Student: The target is a DUF1844 domain-containing protein: MQQPHDTPSSTGNTKDCDCGSGLHDNGGQCLPEVNLSHFVLSLGMTAMFHLGEMPDPQTGSVITDLGLAKHTIDTLSMLKEKTEGNRTPEETKQLENLLFELRMLYVKKSN

The starting nanobody, numbered sequentially along its chain, is: QVQLQESGGGLVQAGGSLRLSCATSTHTSSYDLMAWFRQAPGKEREFVAVLKVSSGATDYANSVKNRFTISRDNAKNTVYLQMNSLKPEDTAVYYCAAIDDGSVKQDRLDLDNWGQGTQVTVSS

In silico complex, binder last:
């Protein structure tokens, strides 16, 4: 068909980097930059898996473990507390929105 | 320890309305979420509605969406559940629950912050 499928990579400083935006090439493996937002997103995904909201990307299984979900959500809560006064507005909004959604789901799945 | 007291239940005909109240022993601002659950005889307790205290954002079970409204009174330590267009399927004991923000507690939500329940019976 017609559309070119150029893969314009991020504006990385190396000509051999083919990772997407916000990723780093670490010996042939694309990994996210180390920052608060990516760590928060990773924990949010872990909580979502334990809430039964998505399959585990490695196993394909859907599990529900409310104890692990709560533990992960509480970890995010602790992180929000420990970073108080040391976040960008965007990081603050991300944490607040994520905690809101995760806690709402946790309540909905509790009995 | 927080104590939760539900009230406002009763017998009502289908299509009718009731408003449930949940009085808390501490300011509702002490909690992240306030929620209502219900349990019909022989069934598991199920989620009804939840309110984010700081923002007022709400969410509902699909079975009650557009019929029930959760709200709170900031001047009182009280959360409400307005129930309209009631159906016999809404017959249950209704419980309120509170979740703190986890900053000082490690207790599970469902063990420490339930009320005693109030019976709602909807006749056909």
């Amino acid at each position: 068909m017609q559309q070119p499928h150029d893969t314009p990579s991020s504006t990385g400083n190396t000509k051999d980097c083919d990772c997407g935006s916000g990723l780093h090439d670490n010996g042939g493996q694309c990994l996210p930059e180390v920052n608060l937002s990516h760590f928060v997103l990773s924990l949010g995904m872990t909580a979502m898996f334990h809430l039964g909201e998505m399959p585990d990307p490695q196993t394909g299984s859907v599990i529900t473990d409310l104890g692990l979900a709560k533990h992960t959500i509480d970890t995010l809560s602790m992180l929000k507390e420990k970073t108080e006064g040391n976040r960008t507005p965007e990081e603050t909004k991300q944490l607040e929105n994520l905690l809101f959604e995760l806690r709402m789901l946790y309540v909905k799945k509790s009995n | 320890q927080v104590q939760l007291q539900e009230s406002g239940g009763g017998l009502v005909q289908a299509g009718g309305s009731l408003r449930l109240s949940c009085a808390t022993s501490t300011h509702t601002s002490s909690y992240d979420l306030m929620a209502w659950f219900r349990q019909a005889p022989g069934k598991e307790r199920e989620f009804v509605a939840v309110l984010k205290v700081s923002s007022g954002a709400t969410d509902y079970a699909n079975s009650v969406k557009n019929r029930f409204t959760i709200s709170r009174d900031n001047a009182k330590n009280t959360v409400y559940l307005q129930m309209n267009s009631l159906k016999p399927e809404d017959t249950a004991v209704y419980y309120c629950a509170a979740i703190d923000d986890g900053s000082v507690k490690q207790d599970r939500l469902d063990l420490d912050n339930w009320g005693q329940g109030t019976q709602v019976t909807v006749s056909s």

Tutor: Every structure and binding verdict here is a prediction from a modeled interface, not a measurement.

Student: The first round is S103Y, in CDR3, where binder Ser103 only grazes target Glu81. I claim the variant is a better predicted binder than the start. Agree or disagree?

Tutor: Disagree; it's predicted to be about equal. The tyrosine has no reliable placement, and the starting design remains the incumbent.

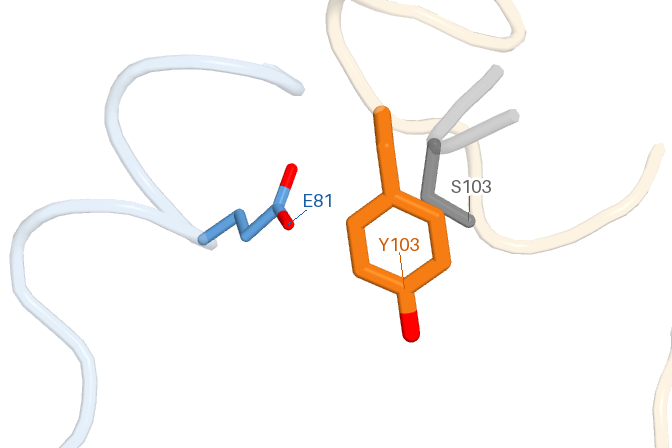
S103Y beside target Glu81, with the old side chain gray, the new one orange and target residues blue. Here and below, any dashes link polar atoms that lie close in one sampled model; the discussion ignores those that don't recur across predictions.

Student: In CDR1, Asp32 rests against target Arg103 and forms a salt bridge with it. Is the D32N variant a weaker or stronger partner?

Tutor: Weaker, the model suggests. Its contacts are uncertain, but asparagine, similar in size and uncharged, probably gives up the bridge with nothing in return.

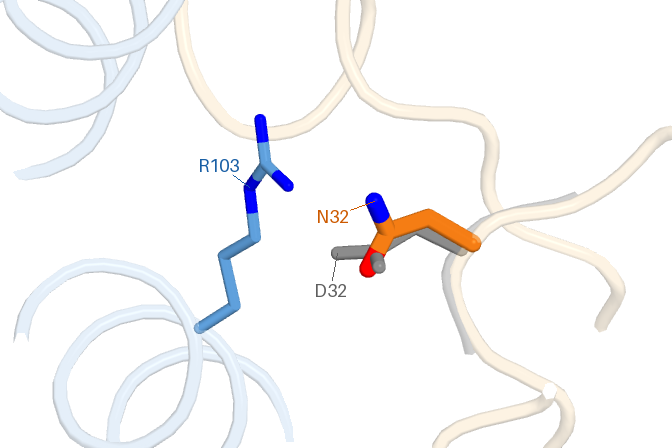
D32N beside target Arg103.

Student: Leu109 in CDR3 leans on target Tyr106. After L109R, does the nanobody bind more or less avidly?

Tutor: Less avidly, by prediction. No clear pose emerges, though a charged group may be a poor substitute for leucine against an aromatic ring.

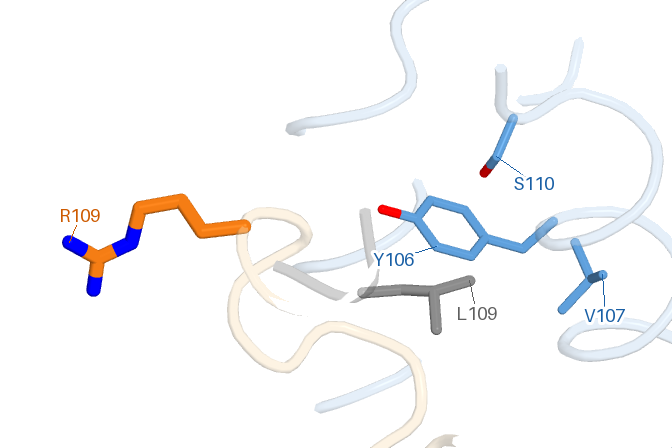
L109R with target Tyr106, Val107 and Ser110.

Student: Val50 in CDR2 sits against target Met104 and Val107, while Arg108 in CDR3 skims target Lys70. Sort V50Y plus R108D: stronger binder, weaker binder, or no change.

Tutor: Weaker predicted binder, with unsettled geometry. Tyrosine might crowd a hydrophobic spot that fits valine, but either swap could be responsible.

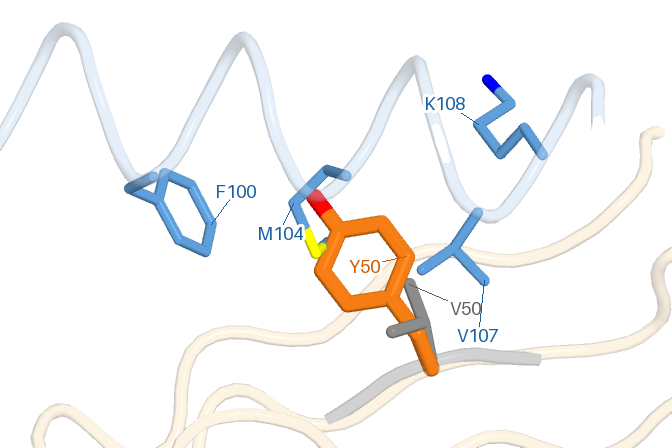
V50Y with target Phe100, Met104, Val107 and Lys108.

Student: Back to binder Ser103, at the edge of target Glu81. I claim S103W beats the incumbent. Agree or disagree?

Tutor: Disagree; computed binding is about equal. Like tyrosine, tryptophan finds no definite placement, so a large ring here seems to add little.

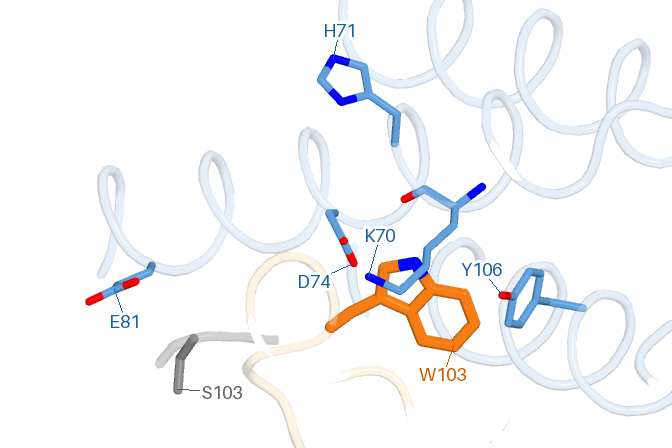
S103W with target residues including Lys70, Asp74 and Glu81.

Student: Asp59 in CDR2 lies against target Lys108, and the two form a salt bridge. Does D59Q make a weaker or stronger partner?

Tutor: Weaker, it appears from the prediction. Glutamine's contacts are unclear; it can hydrogen-bond, but probably misses the charge that pairs with lysine.

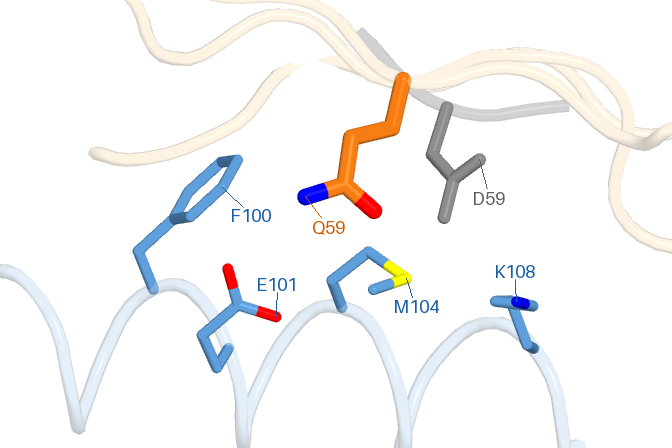
D59Q with target Phe100, Glu101, Met104 and Lys108.

Student: D59T puts threonine in place of that same partner of target Lys108. Does it bind more or less avidly?

Tutor: Less avidly, as modeled. There is no dependable pose, but a second neutral side chain of different shape falling short points toward the lost charge.

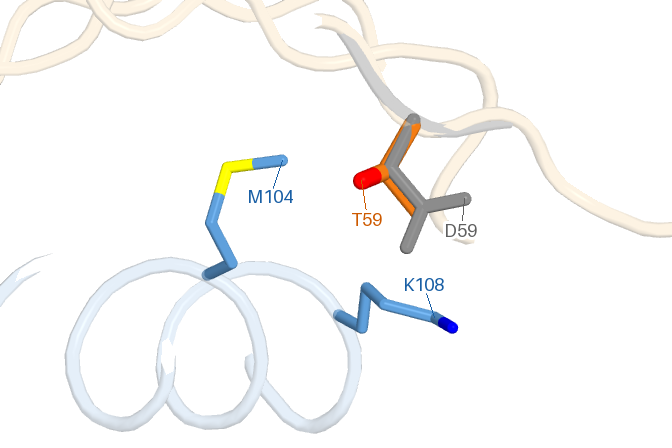
D59T with target Met104 and Lys108.

Student: Ala35 in CDR1 just reaches target Val107. Which bin does A35L go in: stronger, weaker, or no change?

Tutor: Weaker predicted binder. Leucine can't be placed with confidence, and perhaps it lacks room. A light contact need not mean there is a cavity to fill.

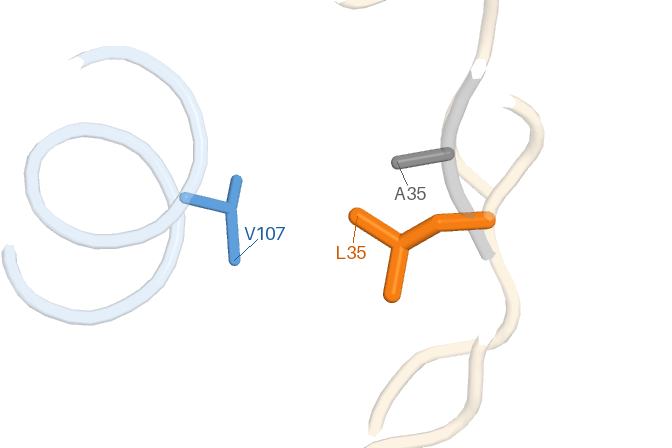
A35L beside target Val107.

Student: Lys52 in CDR2 rests on target Phe100, close to the likewise positive target Arg103. Asp107 in CDR3 brushes target Lys70. I claim K52N with D107S beats the incumbent. Agree or disagree?

Tutor: Agree, it's predicted to bind better and becomes the incumbent. Asn52 keeps the Phe100 contact, Ser107 hydrogen-bonds to Lys70, and binder Val104 now meets target Met78. Relieving repulsion near Arg103 plausibly helps, as may the new contacts, but the two swaps' contributions can't be separated.

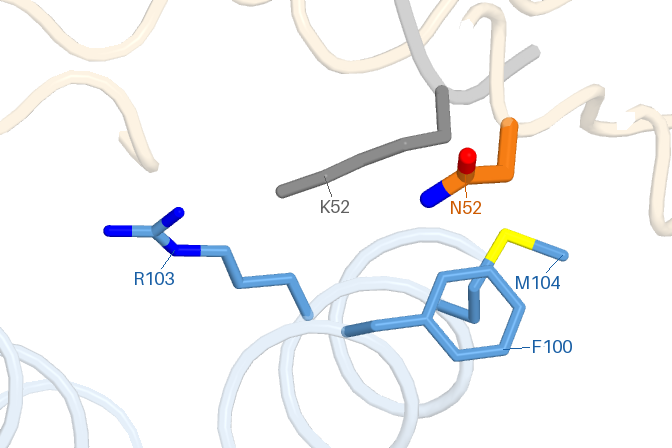
K52N with target Phe100, Arg103 and Met104.

Student: In this incumbent, Asp59 still pairs with target Lys108. Is the D59I variant a weaker or stronger partner?

Tutor: Weaker, by the calculation. Its arrangement is unresolved, but any hydrophobic contact isoleucine offers apparently can't replace the salt bridge.

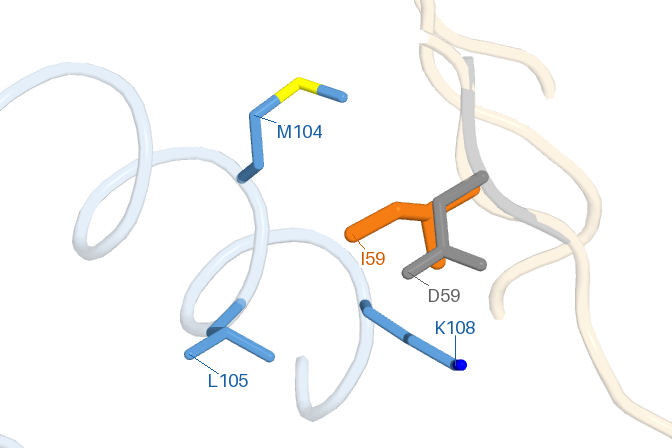
D59I with target Met104, Leu105 and Lys108.

Student: Leu51 in CDR2 has no consistent target contact, and Val104 in CDR3 touches target Met78. After L51P and V104L, is binding more or less avid?

Tutor: Far less avid, the model suggests, and no trustworthy pose explains it. Proline could distort the strand leading into CDR2, or the larger leucine could fit badly against Met78.

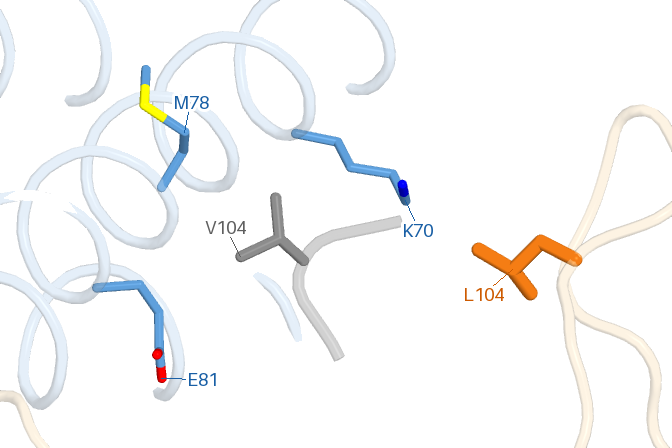
V104L with target Lys70, Met78 and Glu81.

Student: D59Y sets an aromatic ring where binder Asp59 bridges to target Lys108. Sort it: stronger, weaker, or no change.

Tutor: A far weaker predicted binder. The ring's position is uncertain, but its bulk may compound the loss of charge.

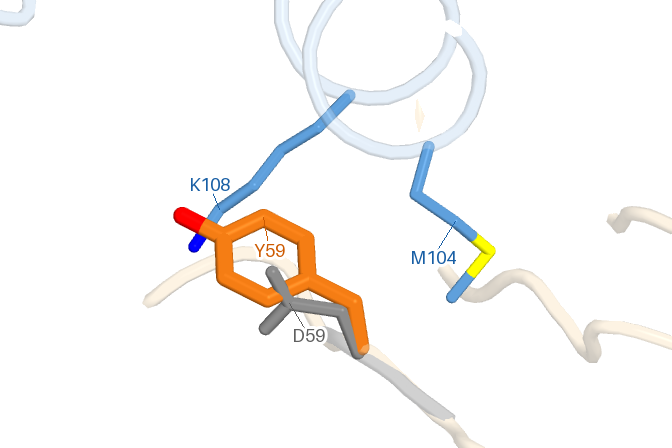
D59Y with target Met104 and Lys108.

Student: Leu111 in CDR3 makes only glancing contact with target Val107 and Ser110. My claim is that L111R improves on the incumbent. Agree or disagree?

Tutor: Disagree; it's expected to bind worse. The contacts don't say why, though a long, charged side chain may sit poorly beside that valine.

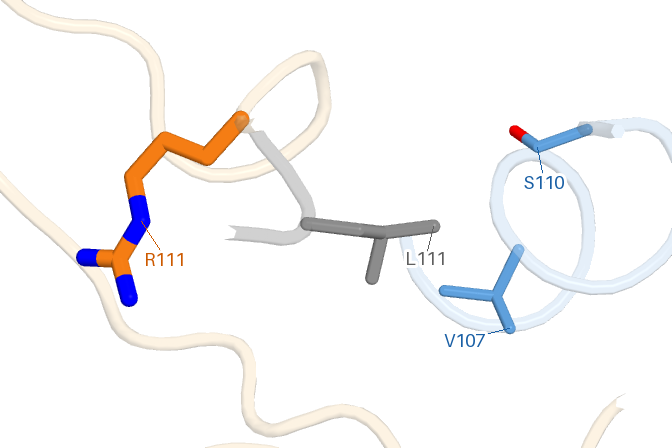
L111R with target Val107 and Ser110.

Student: Binder Asn52 lies on target Phe100, and Asp110 in CDR3 hardly reaches target Lys70. Does N52D with D110G make a weaker or stronger partner?

Tutor: Weaker, as predicted, without a settled pose. An acid might seem attractive near target Arg103, but burying it against Phe100 could be costly. Glycine could also loosen CDR3, and it removes a negative charge near Lys70. Neither swap is tested alone.

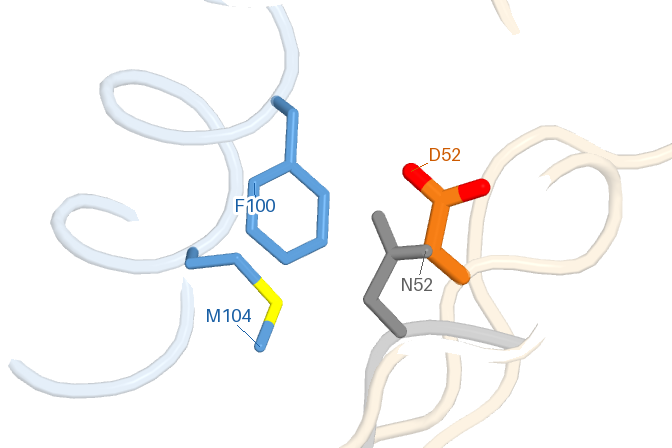
N52D with target Phe100 and Met104.

Student: Ser55 in CDR2 grazes target Phe100. After S55R, does the nanobody bind more or less avidly?

Tutor: Far more avidly, by prediction, so the swap joins the incumbent. Arg55 lies against Phe100 and hydrogen-bonds to target Asn97, while binder Ser107 gains a hydrogen bond to target Arg103. Reach is the likely reason: arginine can cover a ring and still offer its polar tip to a neighbor.

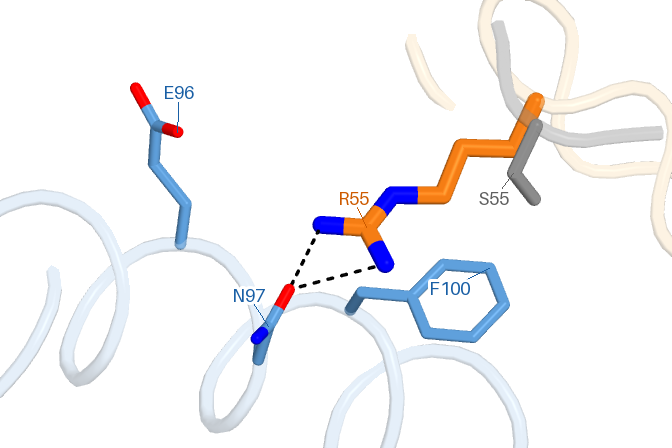
S55R with target Glu96, Asn97 and Phe100.

Student: Binder Asp32 still has its salt bridge to target Arg103. Sort D32Y: stronger binder, weaker binder, or no change.

Tutor: Stronger predicted binder, and the new incumbent. Tyr32 both presses against Arg103 and hydrogen-bonds to it. Binder Ser107 lets go of that arginine, settles against target Ser77 and hydrogen-bonds to the backbone of target Met78. At target Asn111, binder Arg45 gains a hydrogen bond to the backbone, while binder Glu44 loses its bond.

Tyrosine's broad ring and hydroxyl probably repay the lost bridge as asparagine cannot, though the shifts elsewhere may contribute.

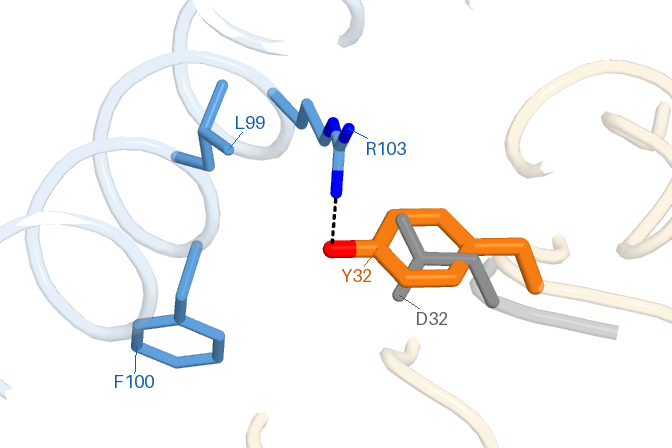
D32Y with target Leu99, Phe100 and Arg103.

Student: Binder Val50 contacts target Met104 and Val107. Binder Ser107 nestles against target Ser77 and Met78, with that backbone hydrogen bond. I claim V50D with S107H beats the incumbent. Agree or disagree?

Tutor: Disagree; it's predicted to bind far worse. With no reliable structure, both swaps are suspects: aspartate puts charge on a hydrophobic patch, and histidine may be too large for serine's niche.

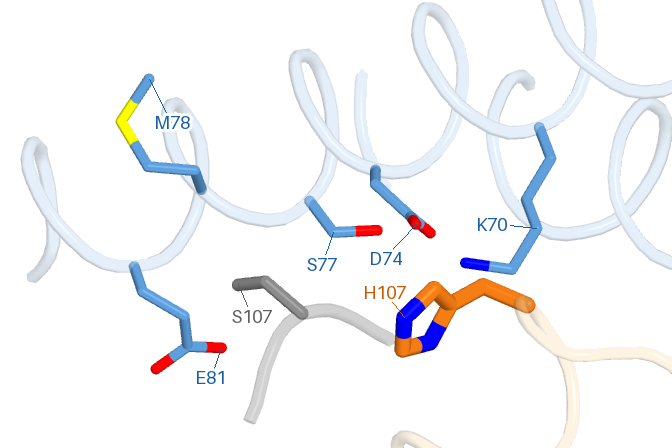
S107H with target residues including Asp74, Ser77 and Met78.

Student: Which design comes out best overall?

Tutor: The one carrying D32Y, K52N, S55R and D107S, which has a confidently modeled interface and is predicted to bind far better than the start: QVQLQESGGGLVQAGGSLRLSCATSTHTSSYYLMAWFRQAPGKEREFVAVLNVSRGATDYANSVKNRFTISRDNAKNTVYLQMNSLKPEDTAVYYCAAIDDGSVKQSRLDLDNWGQGTQVTVSS

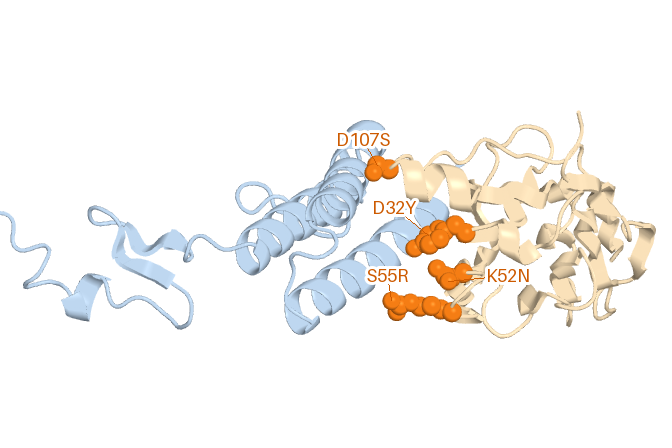
The final complex, with the target pale blue, the binder pale orange and side chains changed from the start as orange spheres.

Student: So what does this target want from a binder?

Tutor: The predictions favor hydrophobic cover for the target helix bearing Met104, Tyr106 and Val107, supplied by binder Val50, Leu109 and the framework's Phe37 and Phe47. Around target Phe100 and Arg103, they favor side chains that combine packing with hydrogen bonding, namely binder Arg55 and Tyr32. Neutral Asn52 and small Ser107 in the binder are favored too, though only as a pair.

They also favor an acid facing target Lys108, since every tested replacement of binder Asp59 loses ground. Binder Asp110 forms another modeled salt bridge, with target Lys70, though its own worth is untested.

They argue against arginine at binder positions 109 and 111, leucine at 35 and asparagine at 32, and show no gain from large rings at 103. Less certainly, because the evidence comes from paired swaps, they suggest avoiding bulk or charge at binder position 50, proline at 51 and a larger side chain at 107.